A mostly helical site poses a mixed chemical problem: exposed methionine, leucine and isoleucine side chains lie among acidic, basic and polar ones. A binder has to cover the greasy groups without burying their charged neighbours unpaired. Here the target is prefoldin subunit beta from Methanosphaera, and the binder is a nanobody. All structures are modelled, so every effect on binding is a prediction rather than a measurement.

Target sequence: MPQNIQEQLNQFQQVQQQAQSIAMQKQTLTLQINESKKALDELSKTADDQDVYKTAGPLLIKTTKTDSEADLKDSIEMLEIRQKTIEKQEKRITGKLEELQKNLQEAMSQMKQ

Starting nanobody: EVQLQESGGGLVQAGGSLRLSCAASGRTGGLYMMGWFRQAPGKEREFVAEIRLSNGNTYYADSVKGRFTISRDNAKNTVYLQMNSLKPEDTAVYYCAALGSGPVVTGYWGQGTQVTVSS

Folding the sequences together gives this model.
């Protein structure tokens, strides 16, 4: 394989691995956001004076509805901001993959001529 | 339950450097990730950098990659943000952030420290 095609192929593979890592991170963030929103929704159905518990490793620790709602809202905000960043990176890396794939196709086509 | 305290903000000229610190106190044993977010006037809060506490893996926003470095001091439950080659666009309130493990992830915010980069 000519050296410049091999270099382009290597670059494509590196960017492909980055795209896979970004997709996995996005999936994890989506799951974490959905679980936090589900917990917040369940809290909305709970009486203000009802006992609420959270886990701390193997322990259950008593807390309040008010504190739990505030904590979940803070968590969702943080996770959604991070999701926005990862979505921008996914868009950029996907565009870079398409560009590299086009360049490889052009280089291989020129070799036939 | 977890309190985050930022320090190290200030006024600096473009091209300069600052080092931010964030100390975590309280029930810190469940924290698995710490990081930095920032909010410029009139803009939404945005992600800057994070470090996973178990293995030290880091992740950066594209706008700061290569200029900012996040690091940690395990002995003090403290993370740092070394900010080099600062630009006026980096002017913002910088917030320390932490994530705690559990069936549902728990997030914590600091109060913020102002960074102002003059041209």

Numbering runs sequentially along each chain, without an antibody scheme. Each variant is built on, and compared with, the template, meaning the best design so far.

## Variant 1: Ser54Ala

Following Ser54Ala, the binder is predicted to bind more tightly. Neither serine nor alanine at this CDR2 position keeps a steady contact with the target, so the contacts do not explain why losing the hydroxyl helps. Ala54 enters the template.

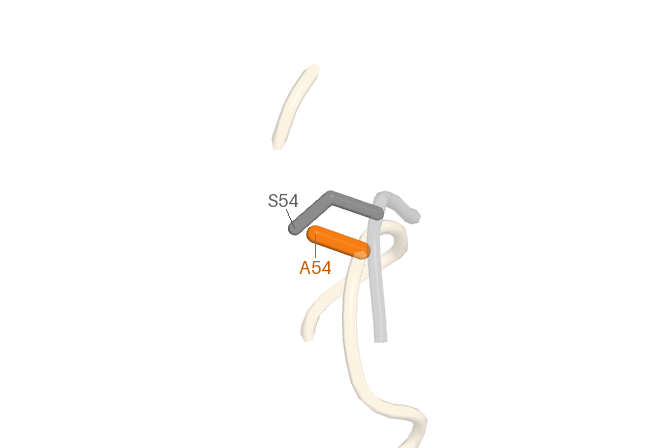
Ser54Ala, with the old side chain gray and the new one orange; target residues, blue in the close-ups, are too distant to appear here. The close-ups each come from a single predicted structure, whose polar contacts are dashed; the discussion ignores those that don't recur across predictions.

## Variant 2: Gly107Pro

For this binder, Gly107Pro is computed to hinder binding severely. In CDR3, the Gly107 backbone hydrogen-bonds to target Ser75, whereas the proline variant cannot be placed reliably on the target. Proline removes the amide hydrogen, restricts the backbone and adds bulk, any of which could spoil this close approach. Glycine stays.

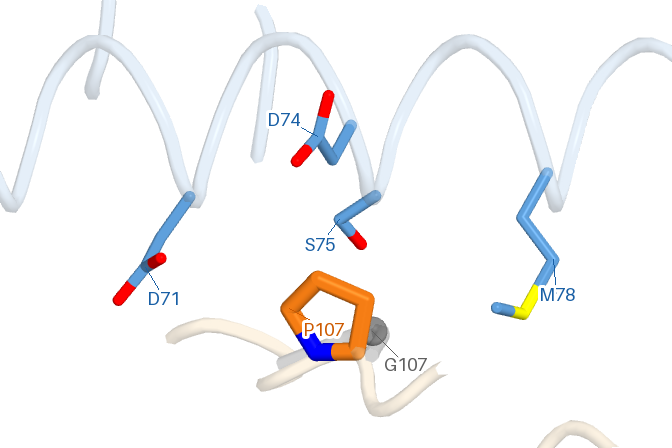
Gly107Pro beside target Asp71, Asp74, Ser75 and Met78.

## Variant 3: Arg27Asn

The Arg27Asn variant's predicted grip is looser than the template's. Arg27 in CDR1 only grazes target Ile61, while asparagine rests against it. The closer contact does not account for the loss, and it shows that touching more need not mean a better prediction. The swap is dropped.

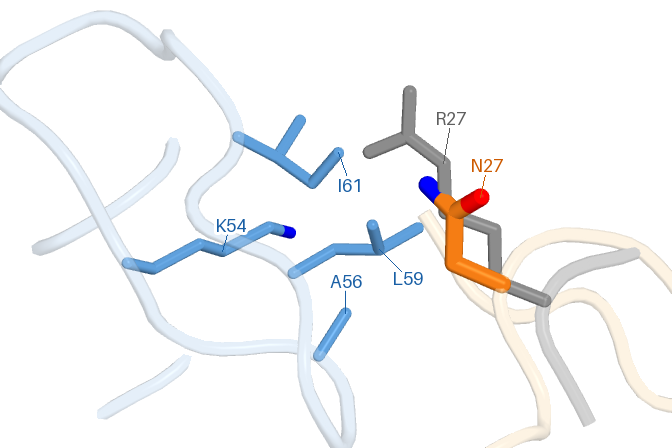
Arg27Asn near target Lys54, Ala56, Leu59 and Ile61.

## Variant 4: Val105Pro

Given Val105Pro, the binder is expected to bind better. Val105 in CDR3 lies against target Gln32 and makes a backbone hydrogen bond to target Ser75. Proline keeps both and also reaches target Leu79. Nearby, target Gln32 trades a hydrogen bond with binder Tyr32 for one with the binder's Gly102 backbone, and binder Val104 meets target Glu35.

The ring plausibly covers more hydrophobic surface while holding the loop in a suitable shape. Pro105 is carried forward.

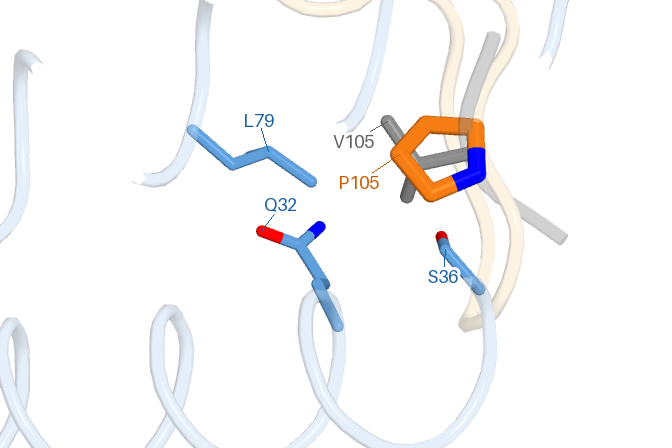
Val105Pro with target Gln32, Ser36 and Leu79.

## Variant 5: Val104Ile

Following Val104Ile, the binder is predicted to bind about as tightly as the template. Both side chains sit against target Glu35 and Ser36 from CDR3. The extra carbon finds no new partner on this polar stretch of helix, and the template keeps valine.

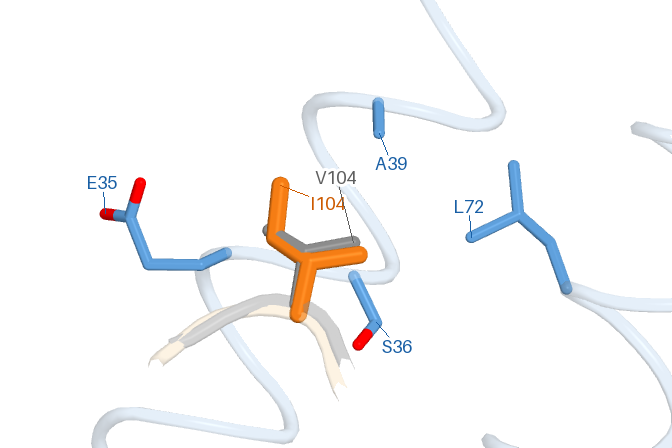
Val104Ile with target Glu35, Ser36, Ala39 and Leu72.

## Variant 6: Gly102Tyr + Pro105Ala

Gly102Tyr + Pro105Ala is roughly binding-neutral in the model. Tyr102 leans on target Thr28 and Gln32, replacing glycine's backbone hydrogen bond to Gln32. Ala105 gives up proline's packing against target Gln32 and Leu79, but its backbone bonds to target Ser36 as well as Ser75. Among other shifts, binder Tyr32 regains its bond to target Gln32, and binder Gly107 loses its bond to target Ser75.

Gains and losses may cancel, though the two swaps cannot be judged separately. Neither is kept.

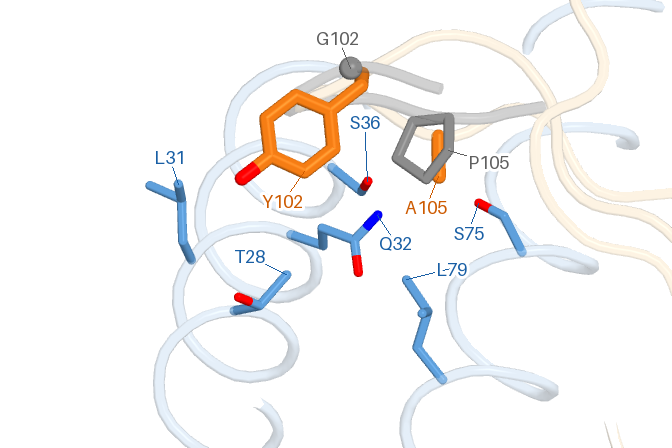
Gly102Tyr + Pro105Ala among target Thr28, Gln32, Ser36, Ser75 and Leu79.

## Variant 7: Gly107Leu

The Gly107Leu variant's computed grip is far looser than before. Where glycine bonds through its backbone to target Ser75, leucine leaves no trustworthy bound arrangement. Leucine retains the amide hydrogen that proline lacks, so the likelier shared problem is too little room for a side chain, or a backbone shape that only glycine adopts easily. The template stands.

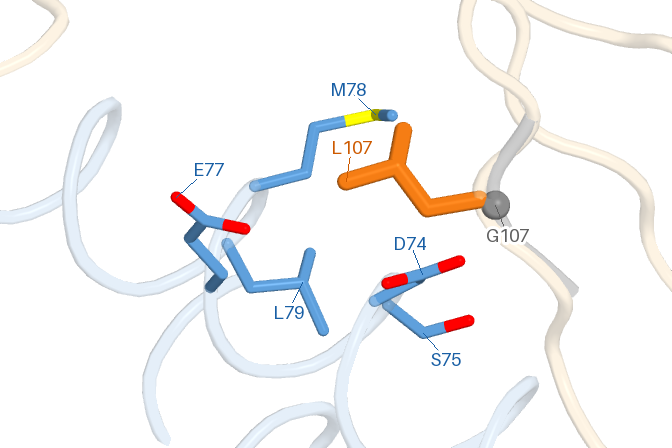
Gly107Leu laid onto the template's pose, near target Asp74, Ser75, Glu77, Met78 and Leu79.

## Variant 8: Glu50Tyr

With Glu50Tyr, the binder is expected to bind much worse. Glu50 in CDR2 forms a salt bridge with target Arg82, and with tyrosine the model settles on no convincing complex. A large neutral ring probably leaves the arginine without its countercharge and may crowd it too. Glu50 stays.

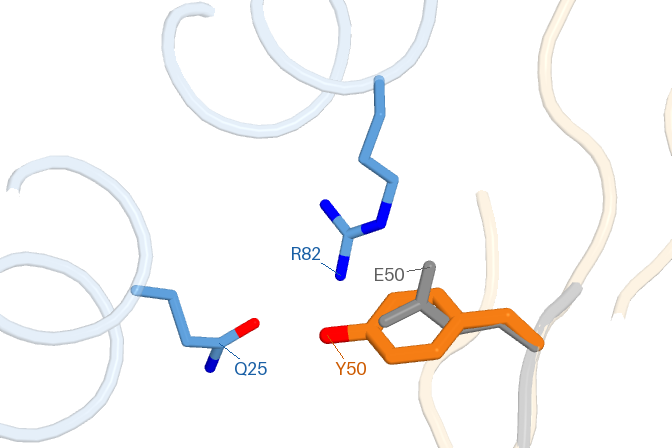
Glu50Tyr laid onto the template's pose, with target Gln25 and Arg82.

## Variant 9: Arg27Val + Gly102Phe

After Arg27Val + Gly102Phe, predicted binding is about as tight as the template's. Val27 loses arginine's faint contact with target Ile61. Phe102 only brushes target Gln32 and Thr55, without glycine's backbone bond to Gln32.

Other CDR3 contacts shift: the Gly107 backbone switches from target Ser75 to the backbone of target Asp71, and Leu99 gains packing while Val104 and Pro105 lose some. The exchange appears to bring no net benefit, and the pair is set aside.

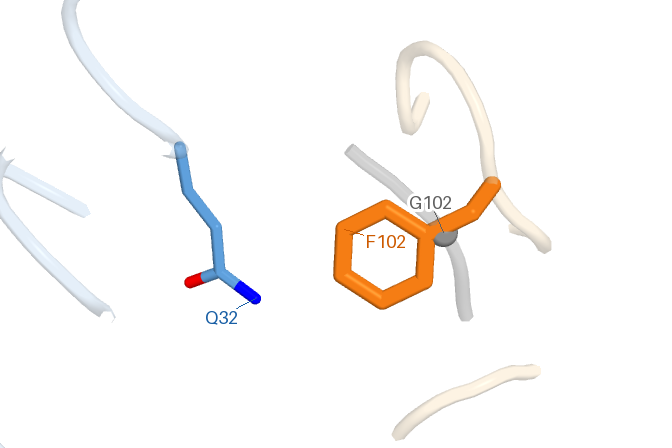
The Gly102Phe swap beside target Gln32.

## Variant 10: Leu99Tyr

Leu99Tyr is predicted to hinder binding greatly. Leucine at this CDR3 position nestles against target Met78 and Leu79, and so does tyrosine, while binder Asp62 adds contact with target Arg92. The contacts alone do not explain the drop. One inference is that this hydrophobic patch suits a compact aliphatic group better than a long, flat ring with a polar tip. Leucine is retained.

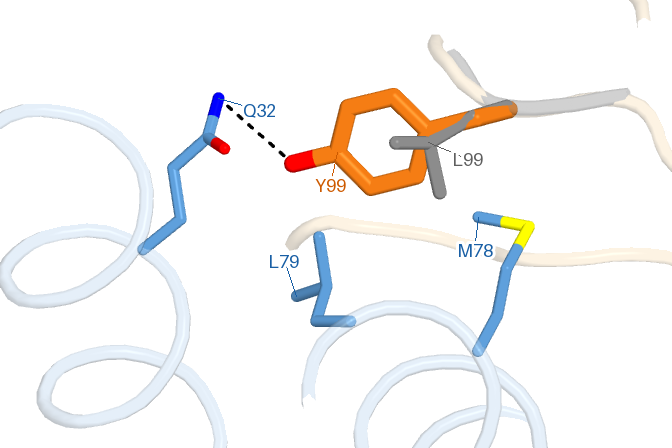
Leu99Tyr with target Gln32, Met78 and Leu79.

## Variant 11: Ala97Phe

The Ala97Phe variant's modelled hold is far weaker than the template's. Ala97, at the base of CDR3, touches target Met78, and phenylalanine yields no dependable placement. Binder Phe37, Leu99 and Trp109 also gather around that methionine, so there is probably room for a methyl group but not an added ring. Alanine stays.

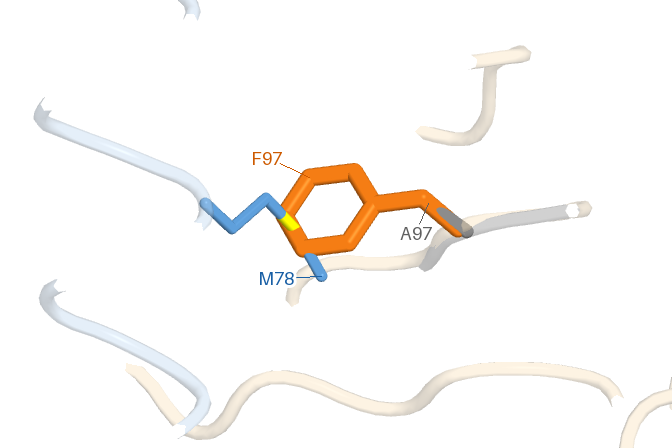
Ala97Phe laid onto the template's pose, next to target Met78.

## Variant 12: Arg27Tyr

Given Arg27Tyr, the binder is expected to bind much as before. Arginine's glancing contact with target Ile61 gives way to tyrosine lying against target Ala56. One small contact seems to substitute for another, and the template keeps Arg27.

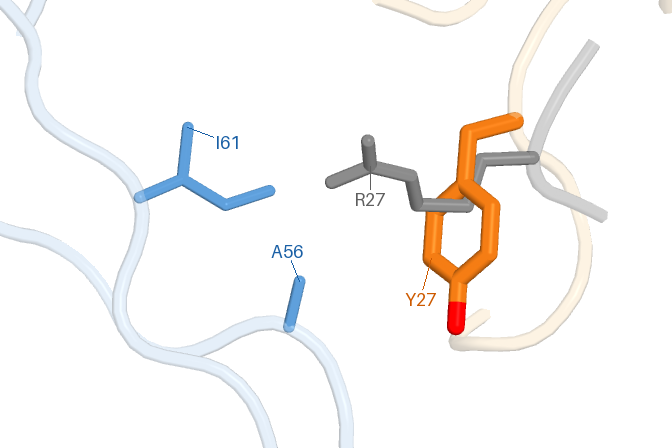
Arg27Tyr with target Ala56 and Ile61.

## Variant 13: Gly102Leu + Thr106Arg

Following Gly102Leu + Thr106Arg, the binder is predicted to bind more tightly. In CDR3, Thr106 hardly reaches target Ser75, whereas Arg106 stretches along target Lys54, Ser68, Asp71 and Leu72 and hydrogen-bonds to Ser68. The backbone bond from binder position 102 moves from target Gln32 to Thr55, on a strand.

Elsewhere, binder Asp62 engages target Gln89 and binder Leu99 meets target Ser75, while binder Val104 and Gly107 let go of target Ser36 and Ser75, respectively. Arginine's long stem and polar tip appear well matched to this mixed surface, but the gain belongs to the pair. Both swaps enter the template.

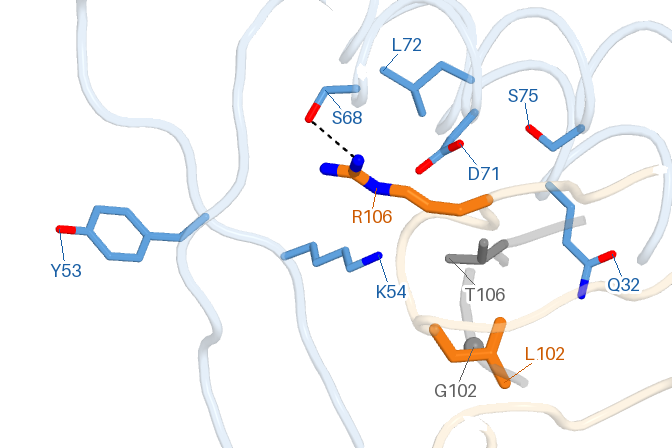
Gly102Leu + Thr106Arg among target Gln32, Lys54, Ser68, Asp71, Leu72 and Ser75.

## Variant 14: Arg27Glu + Gly107Thr

For this binder, Arg27Glu + Gly107Thr is computed to hinder binding sharply. In the template, Arg27 rests on target Ile61, and Gly107 bonds backbone to backbone with target Asp71. The variant has no credible docked structure. The proline and leucine results cast suspicion on losing Gly107, though the charge reversal at position 27 may contribute. Both swaps are discarded.

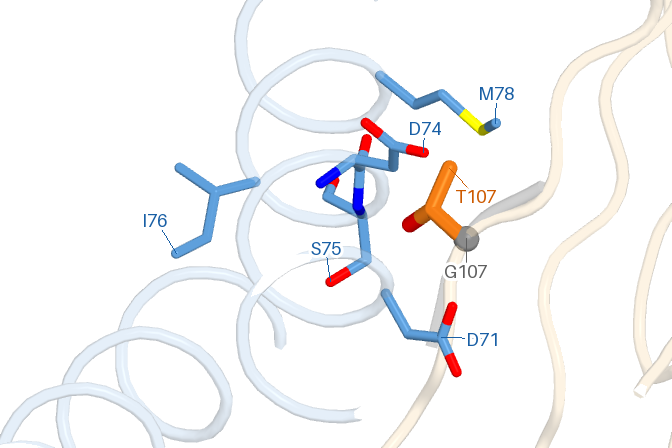
The Gly107Thr swap laid onto the template's pose, near target Asp71, Asp74, Ser75, Ile76 and Met78.

## Variant 15: Arg106Ile

The Arg106Ile variant's predicted grip is much looser than before. Isoleucine still touches target Asp71 and Leu72 but misses Lys54 and Ser68, and its side chain cannot hydrogen-bond. Binder Leu99 also loses target Ser75 and Leu79, and binder Ser101 loses a backbone bond to target Thr55. This single swap shows that Arg106 matters in the modelled template, perhaps because its reach helps seat the rest of CDR3. Arginine stays.

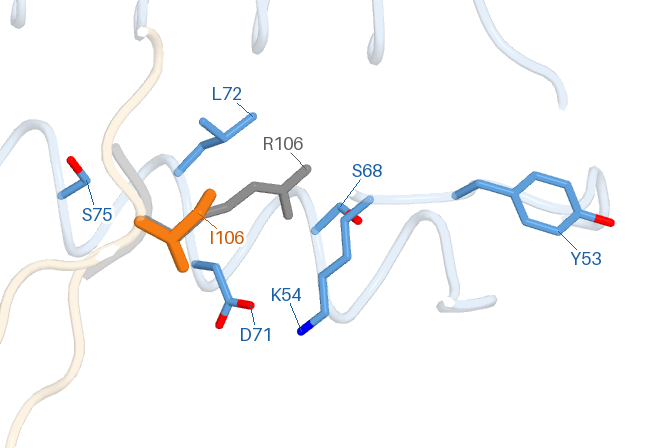
Arg106Ile with target Tyr53, Lys54, Ser68, Asp71, Leu72 and Ser75.

## Variant 16: Leu102Gly + Arg106Lys

With Leu102Gly + Arg106Lys, the binder is expected to bind worse. Lys106 forms a salt bridge with target Asp71, but it sits near the like charge of target Lys54 and lacks arginine's packing and bond to target Ser68. The Gly102 backbone returns from target Thr55 to Gln32. Farther off, binder Arg52 bonds to target Gln25 while approaching the positive target Arg82.

A positive charge at position 106 seems insufficient by itself, although the swap at 102 may share the blame. The template is unchanged.

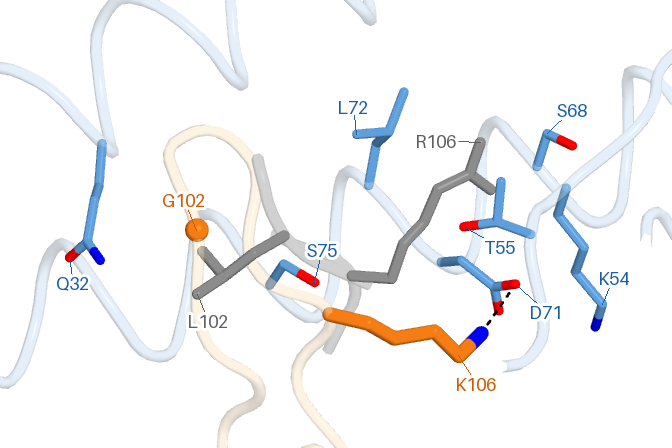
Leu102Gly + Arg106Lys among target Gln32, Lys54, Thr55, Ser68, Asp71 and Leu72.

## The resulting design

The best design overall is variant 13, carrying Ser54Ala + Gly102Leu + Val105Pro + Thr106Arg. It is predicted to bind far better than the starting nanobody, and its interface is modelled with confidence.

Final sequence: EVQLQESGGGLVQAGGSLRLSCAASGRTGGLYMMGWFRQAPGKEREFVAEIRLANGNTYYADSVKGRFTISRDNAKNTVYLQMNSLKPEDTAVYYCAALGSLPVPRGYWGQGTQVTVSS

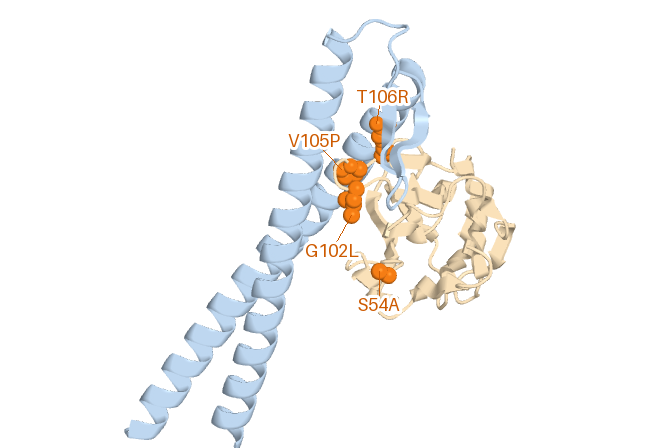
The final complex, with the target pale blue, the binder pale orange and the side chains that differ from the start as orange spheres.

## What this target wants

The predictions favor a snug hydrophobic centre over target Met78, Leu79 and Ile81. On the binder, that means a small Ala97 and an aliphatic Leu99, flanked by framework Phe37 and Trp109. Beside it they favor an acidic Glu50 facing target Arg82. Binder Glu44 and Asp62 likewise pair with target Lys84 and Arg92, though none of these framework residues is tested by a swap.

Further along CDR3, the predictions favor glycine at 107 for a close backbone approach to the helix, proline at 105 against target Gln32 and Leu79, and a long, hydrogen-bonding arginine at 106, accompanied by Leu102. Binder positions 27, 102 and 104 look more tolerant, although Asn27 is disfavored, and the benefit of Ala54 remains unexplained.

For predicted affinity, the things to avoid are aromatic rings at binder positions 50, 97 and 99, a side chain in place of Gly107, and a short hydrophobic replacement for Arg106.